Editing a nanobody against a nuclear transport factor 2 family protein

The target is a nuclear transport factor 2 family protein from Bacteroidota, possibly a single domain of it. The starting nanobody sits against a partly hydrophobic helical surface and a neighbouring loop. All structures and binding outcomes here come from computation, not from experiment.

Target sequence: MATNTHLLKKISEEFAKGNLEFSRDYLADDVKWSILGNDTIIGKEQVLEVSKMLQLQSFPVITIKNVVSEGDFVIVESTGEAKTKNGKPYNQTYCDVFWFNNENLQEITTYLDTVLIKEALADS

Starting nanobody: QVQLQESGGGLVQAGGSLRLSCAASGTGDSFHISGWYRQAPGKEREFVATIDSGGYTHYADSVKGRFTISRDNAKNTVYLQMNSLKPEDTAVYYCAVLRMGGDFRLYWGQGTQVTVSS

Folding the sequences together gives this model.
């Protein structure tokens, strides 16, 4: 089955950058979002609410590094710049794996540096 | 799990002040984002303010300069100081917490009514 690779990449990039206006129409009603080390959230409404709250926080500048696709998968590598409450740099890297059922975004898995998160929390 | 207990709502005259509190339990040492949202009758719930465990804050334009969100980490409590209140601030105010490093869920309080009379 031919996949609209350009559209799938765009949906994935916009979600990774926090552009909910574009991506929201492509989320499956039962979409799943997992961030490594956490339980999975399920449901379009929950994903949108969580995404909005994250967008309002300390990672306002997301830079896309690489986007690759194969079949119904898109992988986005990105970085986000922030600082801890002590002013130390907190520069996270992300790998987001997007899985599509046709044009519906069905699963999102986010990989990040969990040690960096633990160290940032310990500085508090 | 995460439990949120709100307090501080009530009736106040325009120009007055209120301080809302949201005591959280079950967040542990995980990074989390706390916030206040509000919902007036017949309207969608709207963002008011957020603060993360690192102390970074964001405000809706409609409350900027009048409301201050703050956090007491020792009490695991988030506050919303509301000054120069207007009748259009009348709403049910909800505390919300996004817990990272665990169940990765957005938790809501039951809401506290704020009524601003002219």
């Amino acid at each position: 089955m031919a996949t609209n690779t350009h559209l799938l990449k765009k949906i994935s990039e916009e979600f990774a950058k926090g552009n909910l206006e574009f991506s929201r129409d492509y989320l499956a009603d039962d979409v799943k979002w997992s961030i490594l080390g956490n339980d999975t959230i399920i449901g379009k409404e929950q994903v949108l609410e969580v995404s909005k709250m994250l967008q309002l926080q300390s990672f306002p500048v997301i830079t896309i590094k690489n986007v690759v696709s194969e079949g119904d998968f898109v992988i986005v590598e990105s970085t986000g710049e922030a600082k801890t409450k002590n002013g130390k740099p907190y520069n996270q890297t992300y790998c987001d794996v997007f899985w599509f059922n046709n044009e519906n975004l069905q699963e999102i898995t986010t990989y990040l540096d969990t040690v960096l998160i633990k160290e940032a929390l310990a500085d508090s | 799990q995460v439990q949120l207990q709100e307090s501080g709502g009530g009736l106040v005259q325009a120009g007055g002040s209120l301080r809302l509190s949201c005591a959280a339990s079950g967040t542990g040492d995980s990074f989390h984002i706390s916030g206040w949202y509000r919902q007036a009758p017949g309207k969608e719930r709207e963002f008011v303010a957020t603060i993360d465990s690192g102390g970074y804050t964001h405000y809706a334009d409609s409350v900027k300069g009048r409301f201050t969100i703050s956090r007491d980490n020792a009490k695991n409590t988030v506050y919303l100081q509301m000054n120069s209140l207007k009748p259009e601030d009348t709403a049910v105010y909800y505390c919300a917490v996004l817990r990272m490093g665990g169940d990765f869920r957005l938790y809501w309080g039951q809401g506290t009514q704020v009524t601003v009379s002219s």

Numbering runs sequentially along each chain rather than following an antibody scheme. Edited positions always belong to the binder. Each trial is compared with the working design, the best so far, which is initially the starting nanobody.

Trial 1 changes F to N at position 31, D to E at 52 and Y to Q at 56. The old residues touch target L121, Q57 and S58, respectively. Predicted binding is about the same, and the edits are not kept. Binder N31 and E52 gain hydrogen bonds to target L121 and S58, while binder Q56 only grazes S58, so gains and losses may cancel.

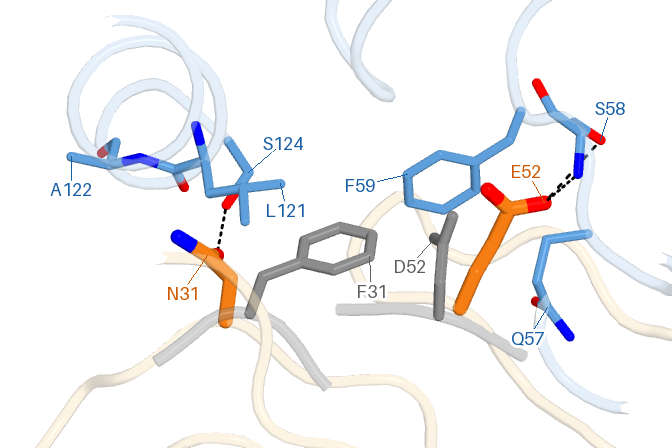
F to N at 31 and D to E at 52 near target Q57, S58 and L121, with old side chains gray, new ones orange and target residues blue. The close-ups each come from a single predicted structure, whose polar contacts are dashed; a bond that most other predictions lack is treated as absent in the text.

Trial 2 edits CDR3: G to R at position 102, F to L at 104 and L to S at 106. The glycine backbone hydrogen-bonds to target N38 and D39, the phenylalanine contacts target I35, N38, I41 and V50, and the leucine rests on target E49, V50 and M53. This combination is expected to hurt binding and is dropped. No reliable pose emerges, perhaps because arginine crowds the loop or serine covers too little of the helix.

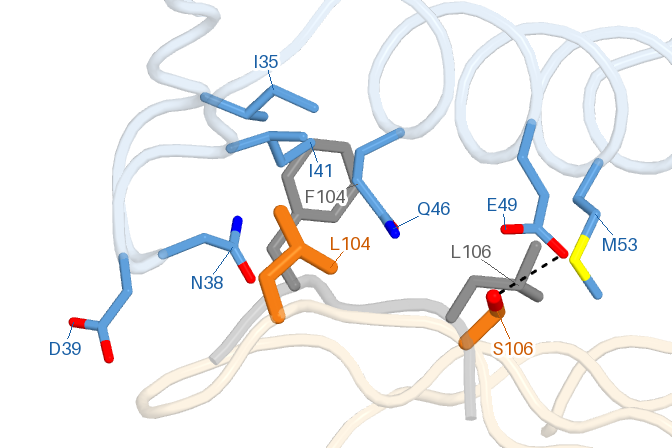
F to L at 104 and L to S at 106, with target I35, I41, E49 and M53.

Trial 3 changes F to L at position 31, D to H at 103 and L to Q at 106. The originals touch target L121, graze D39 and cover the E49, V50 and M53 patch, respectively. Binding is predicted to be greatly impaired, and the working design stands. The variant cannot be placed confidently, though polar glutamine plausibly suits that largely hydrophobic patch poorly.

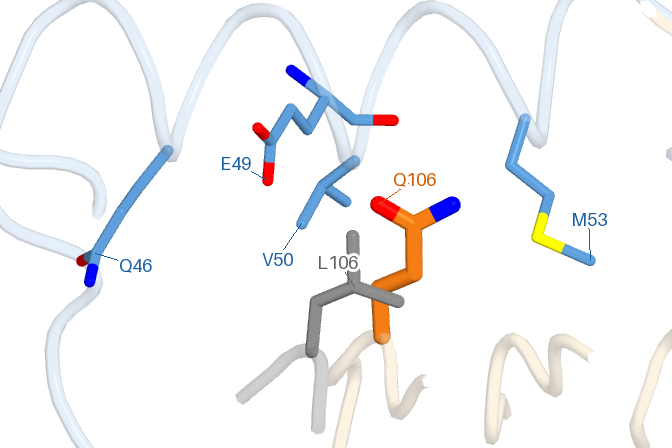
L to Q at 106 beside target E49, V50 and M53.

Trial 4 changes D to P at position 52, next to target Q57, G to H at 102, on the target's N38 and D39 loop, and L to Y at 106, on the helix. The edits are expected to hurt binding and are discarded. The pose is uncertain. Either aromatic ring might be too bulky, or proline might distort CDR2.

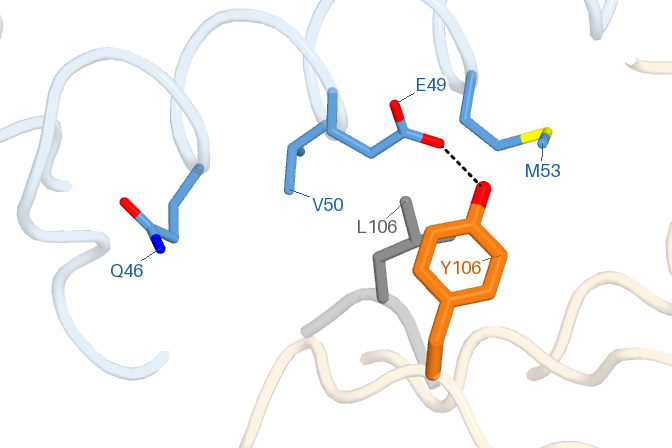
L to Y at 106 beside target E49, V50 and M53.

Trial 5 changes D to N at position 52, F to M at 104 and L to V at 106. The old residues lie against target Q57, the surface around I35 and I41, and the helix, respectively. The set is predicted to improve binding and becomes the working design. Binder N52 hydrogen-bonds to target Q57, M104 touches only target N38 and I41, and V106 keeps the leucine's contacts. Binder W108 also gains a hydrogen bond to target E49. Smaller hydrophobic residues may let CDR3 settle better, but no edit is tested alone.

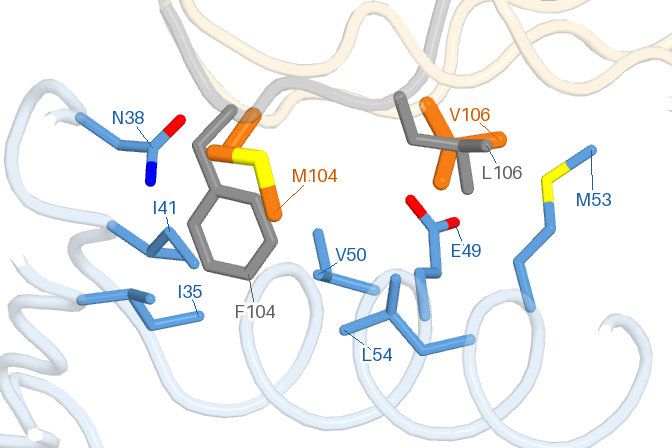
F to M at 104 and L to V at 106, with target N38, I41, V50 and M53.

Trial 6 changes H to L at position 58, G to T at 101 and V to H at 106. The histidine touches target L56 and F59, the glycine backbone bonds to target N38, and the valine sits on the helix. The edits are expected to hurt binding severely and are dropped. No dependable pose results. A polar ring at 106 may fit badly where valine nestles.

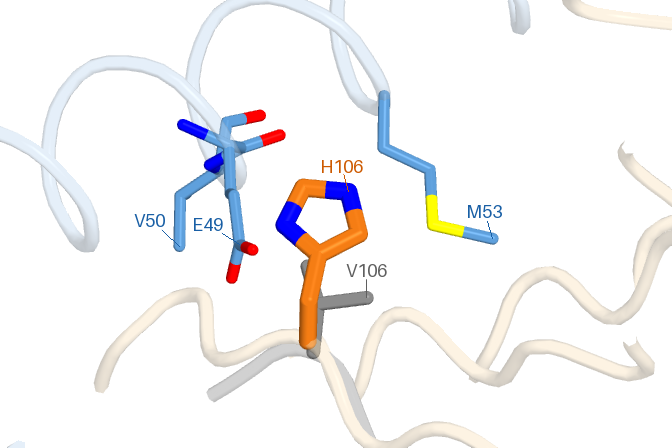
V to H at 106, overlaid on the earlier pose beside target E49, V50 and M53.

Trial 7 changes S to A at position 53, G to R at 54 and V to A at 106. The serine skims target L121 and S124, the glycine skims target K85 and S124, and the valine covers the helix patch. This is predicted to impair binding, so the working design remains. Binder R54 reaches target E119 and A120, hydrogen-bonding to the E119 backbone, but binder A106 retains only target M53. Lost helix packing probably outweighs the peripheral gain.

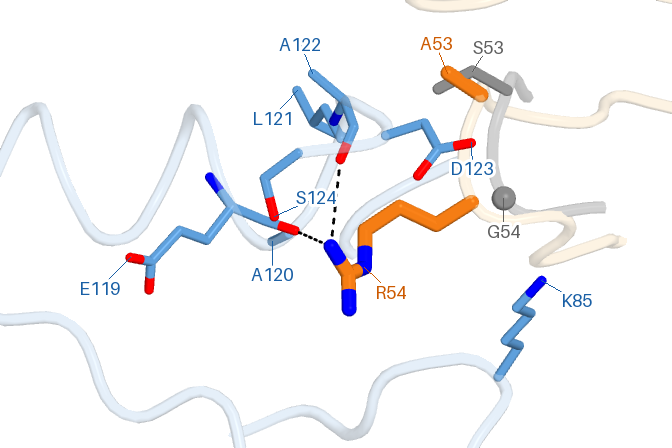
G to R at 54 and S to A at 53, near target E119, A120 and L121.

Trial 8 changes H to R at position 32, H to K at 58 and M to S at 100. The first has no steady contact, the second touches target L56 and F59, and the third touches target L54. Together they are expected to help binding, and all enter the working design. Binder K58 now lies against target Q57, while R32 and S100 make only light contacts. The backbone of binder G101 trades target N38 for D39, and G102 gains a backbone bond with target T40. This shifted loop pairing may explain the gain.

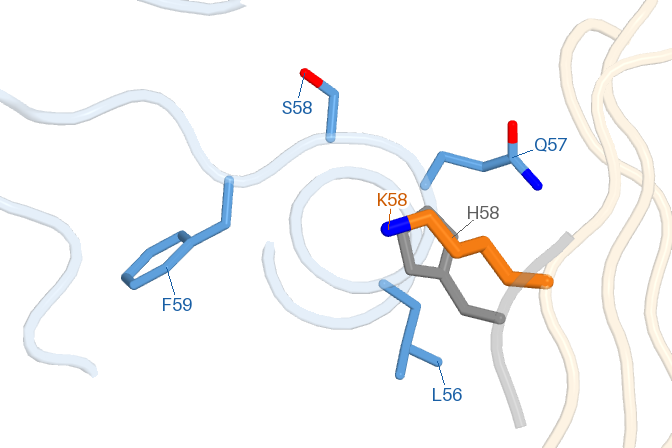
H to K at 58 beside target L56, Q57 and F59.

Trial 9 changes R to S at position 32, I to T at 51 and V to I at 106. The arginine grazes target D39 and L54, the isoleucine grazes target Q57, and the valine, still on the helix, now also bonds to target Q46 through its backbone. The edits are predicted to impair binding and are not kept. Binder I106 keeps the packing without that bond, and binder T50 and N52 lose packing on target Q57. The whole binder may have shifted slightly.

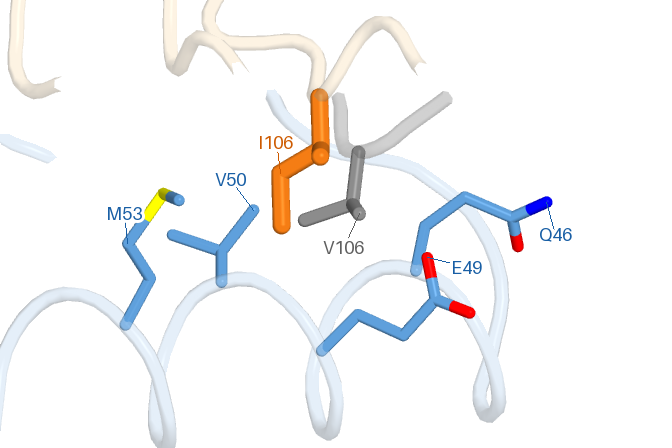
V to I at 106 beside target Q46, E49, V50 and M53.

Trial 10 changes I to H at position 51, Y to S at 56, K to L at 58 and G to F at 101. The first three contact target Q57, the isoleucine only faintly, and the tyrosine also touches target K85. The glycine bonds to target D39. A large loss of binding is predicted, and the edits are discarded. Binder F101 reaches target T114, I117, K118 and L121, but G102 loses its bonds to target D39 and T40, and CDR2 loosens on Q57. The new hydrophobic contacts apparently cannot compensate.

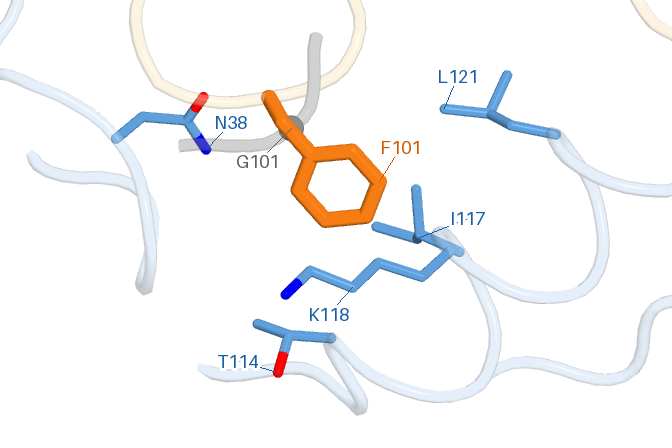
G to F at 101 near target T114, I117, K118 and L121, with the old binder overlaid on the new pose.

Trial 11 changes S to L at position 34, I to H at 51, L to M at 98 and G to Y at 102. The serine has no steady contact, the isoleucine skims target Q57, and the leucine rests on target V50, M53 and L54. The glycine backbone bonds to target N38, D39 and T40. The set is expected to hurt binding badly and is dropped. No confident pose is found, possibly because this close backbone pairing leaves no room for a ring.

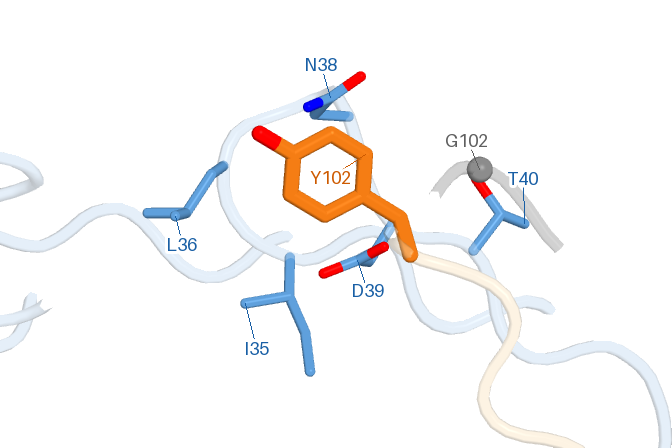
G to Y at 102, overlaid on the earlier pose beside target N38, D39 and T40.

Trial 12 changes K to S at position 58, G to F at 102 and R to Q at 105, replacing residues that contact target Q57, the N38 to T40 loop and Q46, respectively. Predicted binding is heavily impaired, leaving the working design unchanged. The pose is again unresolved, consistent with crowding at 102.

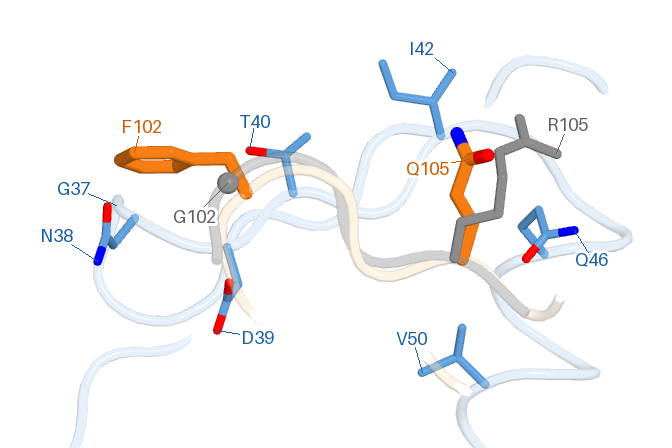
G to F at 102 and R to Q at 105, overlaid on the earlier pose near target D39, T40 and Q46.

Trial 13 changes G to I at position 28, which has no steady contact, Y to S at 56, which touches target Q57 and K85, and G to S at 101, which bonds to target D39. These edits are expected to hurt binding greatly and are not kept. Binder S56 keeps a backbone bond to target Q57 but loses the ring's packing. Binder S101 has no steady contact, and G102 loses its bonds to target D39 and T40. Both losses probably contribute.

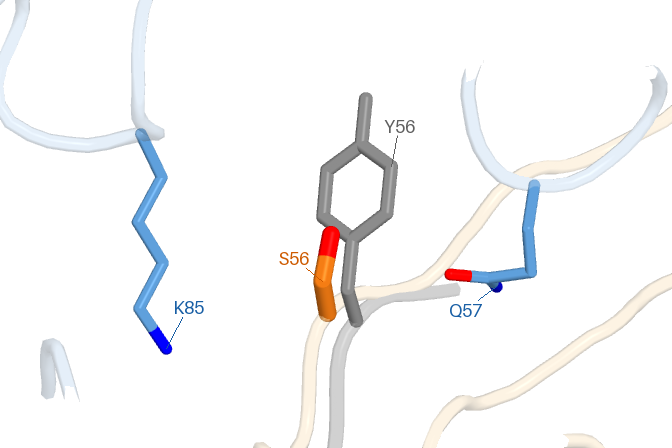
Y to S at 56 beside target Q57 and K85.

Trial 14 changes I to R at position 33, S to N at 53, Y to F at 56 and G to Y at 102. The isoleucine packs against target M53, L54 and Q57, and the serine has no steady contact. The tyrosine touches target Q57 and K85, and the glycine pairs with the loop. The combination is predicted to impair binding sharply and is dropped. No pose is reliable. A charge on the hydrophobic helix or bulk at 102 could be responsible.

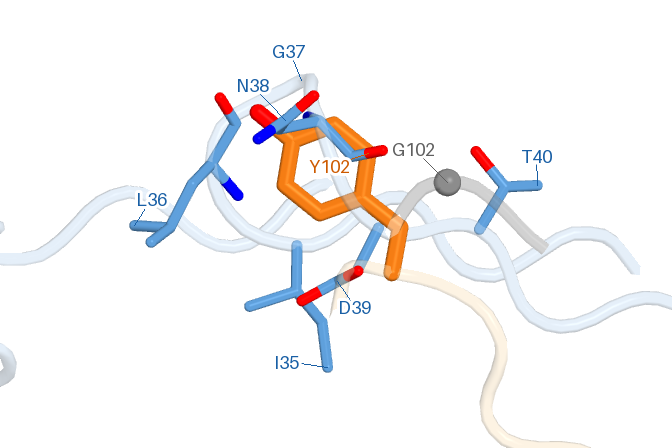
G to Y at 102, overlaid on the earlier pose beside target N38, D39 and T40.

Trial 15 changes D to G at position 29, R to L at 99, G to N at 101 and D to T at 103. The first two have no steady contact, the glycine bonds to target D39, and the aspartate at 103 grazes target T40. The edits are expected to help binding and are carried forward. Binder N101 keeps the backbone bond, T103 packs against target I42, and R32 hydrogen-bonds to target N38, although G102 loses its bond with target T40. Removing a negative charge near target D39 may help. Asparagine also tolerates glycine-like backbone shapes, which could distinguish it from the other replacements at 101.

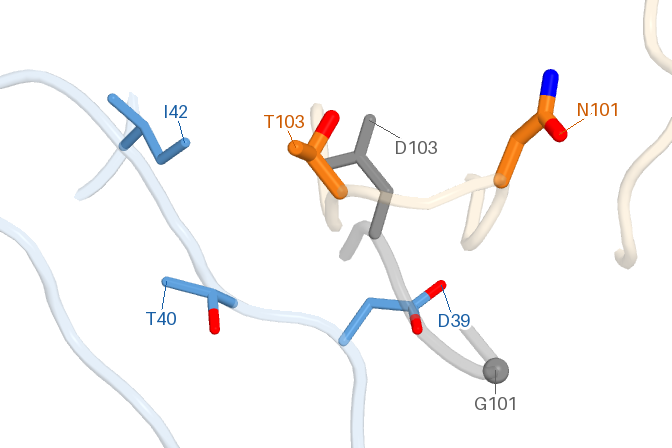
D to T at 103 and G to N at 101, with target D39, T40 and I42.

The best design combines trials 5, 8 and 15. It has a confidently modelled interface and is predicted to bind far better than the start.

Final nanobody: QVQLQESGGGLVQAGGSLRLSCAASGTGGSFRISGWYRQAPGKEREFVATINSGGYTKYADSVKGRFTISRDNAKNTVYLQMNSLKPEDTAVYYCAVLLSNGTMRVYWGQGTQVTVSS

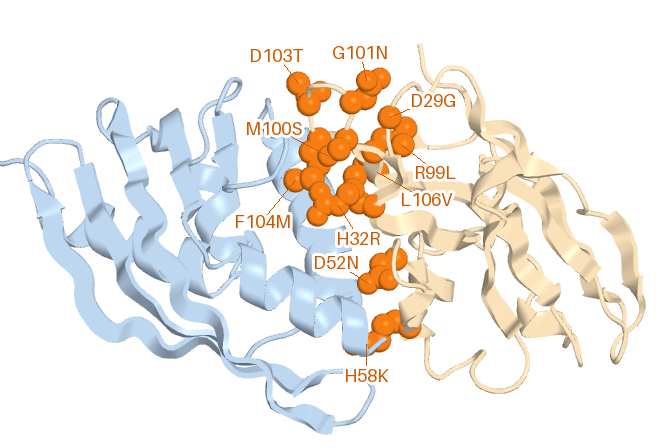
The final complex, with the target pale blue, the binder pale orange and side chains that differ from the start as orange spheres.

Because edits always come in groups, preferences at single positions remain inferences. On the target's V50, M53 and L54 helix, the predictions favor aliphatic side chains: binder I33, L98 and especially V106, where every replacement for valine appears in a variant predicted to bind worse. The binder's framework Y37 and F47 cover target L56, and its W108 hydrogen-bonds to target E49. Around target Q57, the predictions favor hydrogen bonds from binder T50 and N52, with packing from Y56 and K58.

Along the target's N38 to I42 stretch, they favor backbone pairing, with glycine at binder position 102, asparagine or glycine at 101, uncharged threonine at 103 and flexible methionine at 104, supported by binder R32. They disfavor bulky residues at 102, polar, aromatic or very small residues at 106, serine at 56, and peripheral contacts gained at the expense of the helix or loop.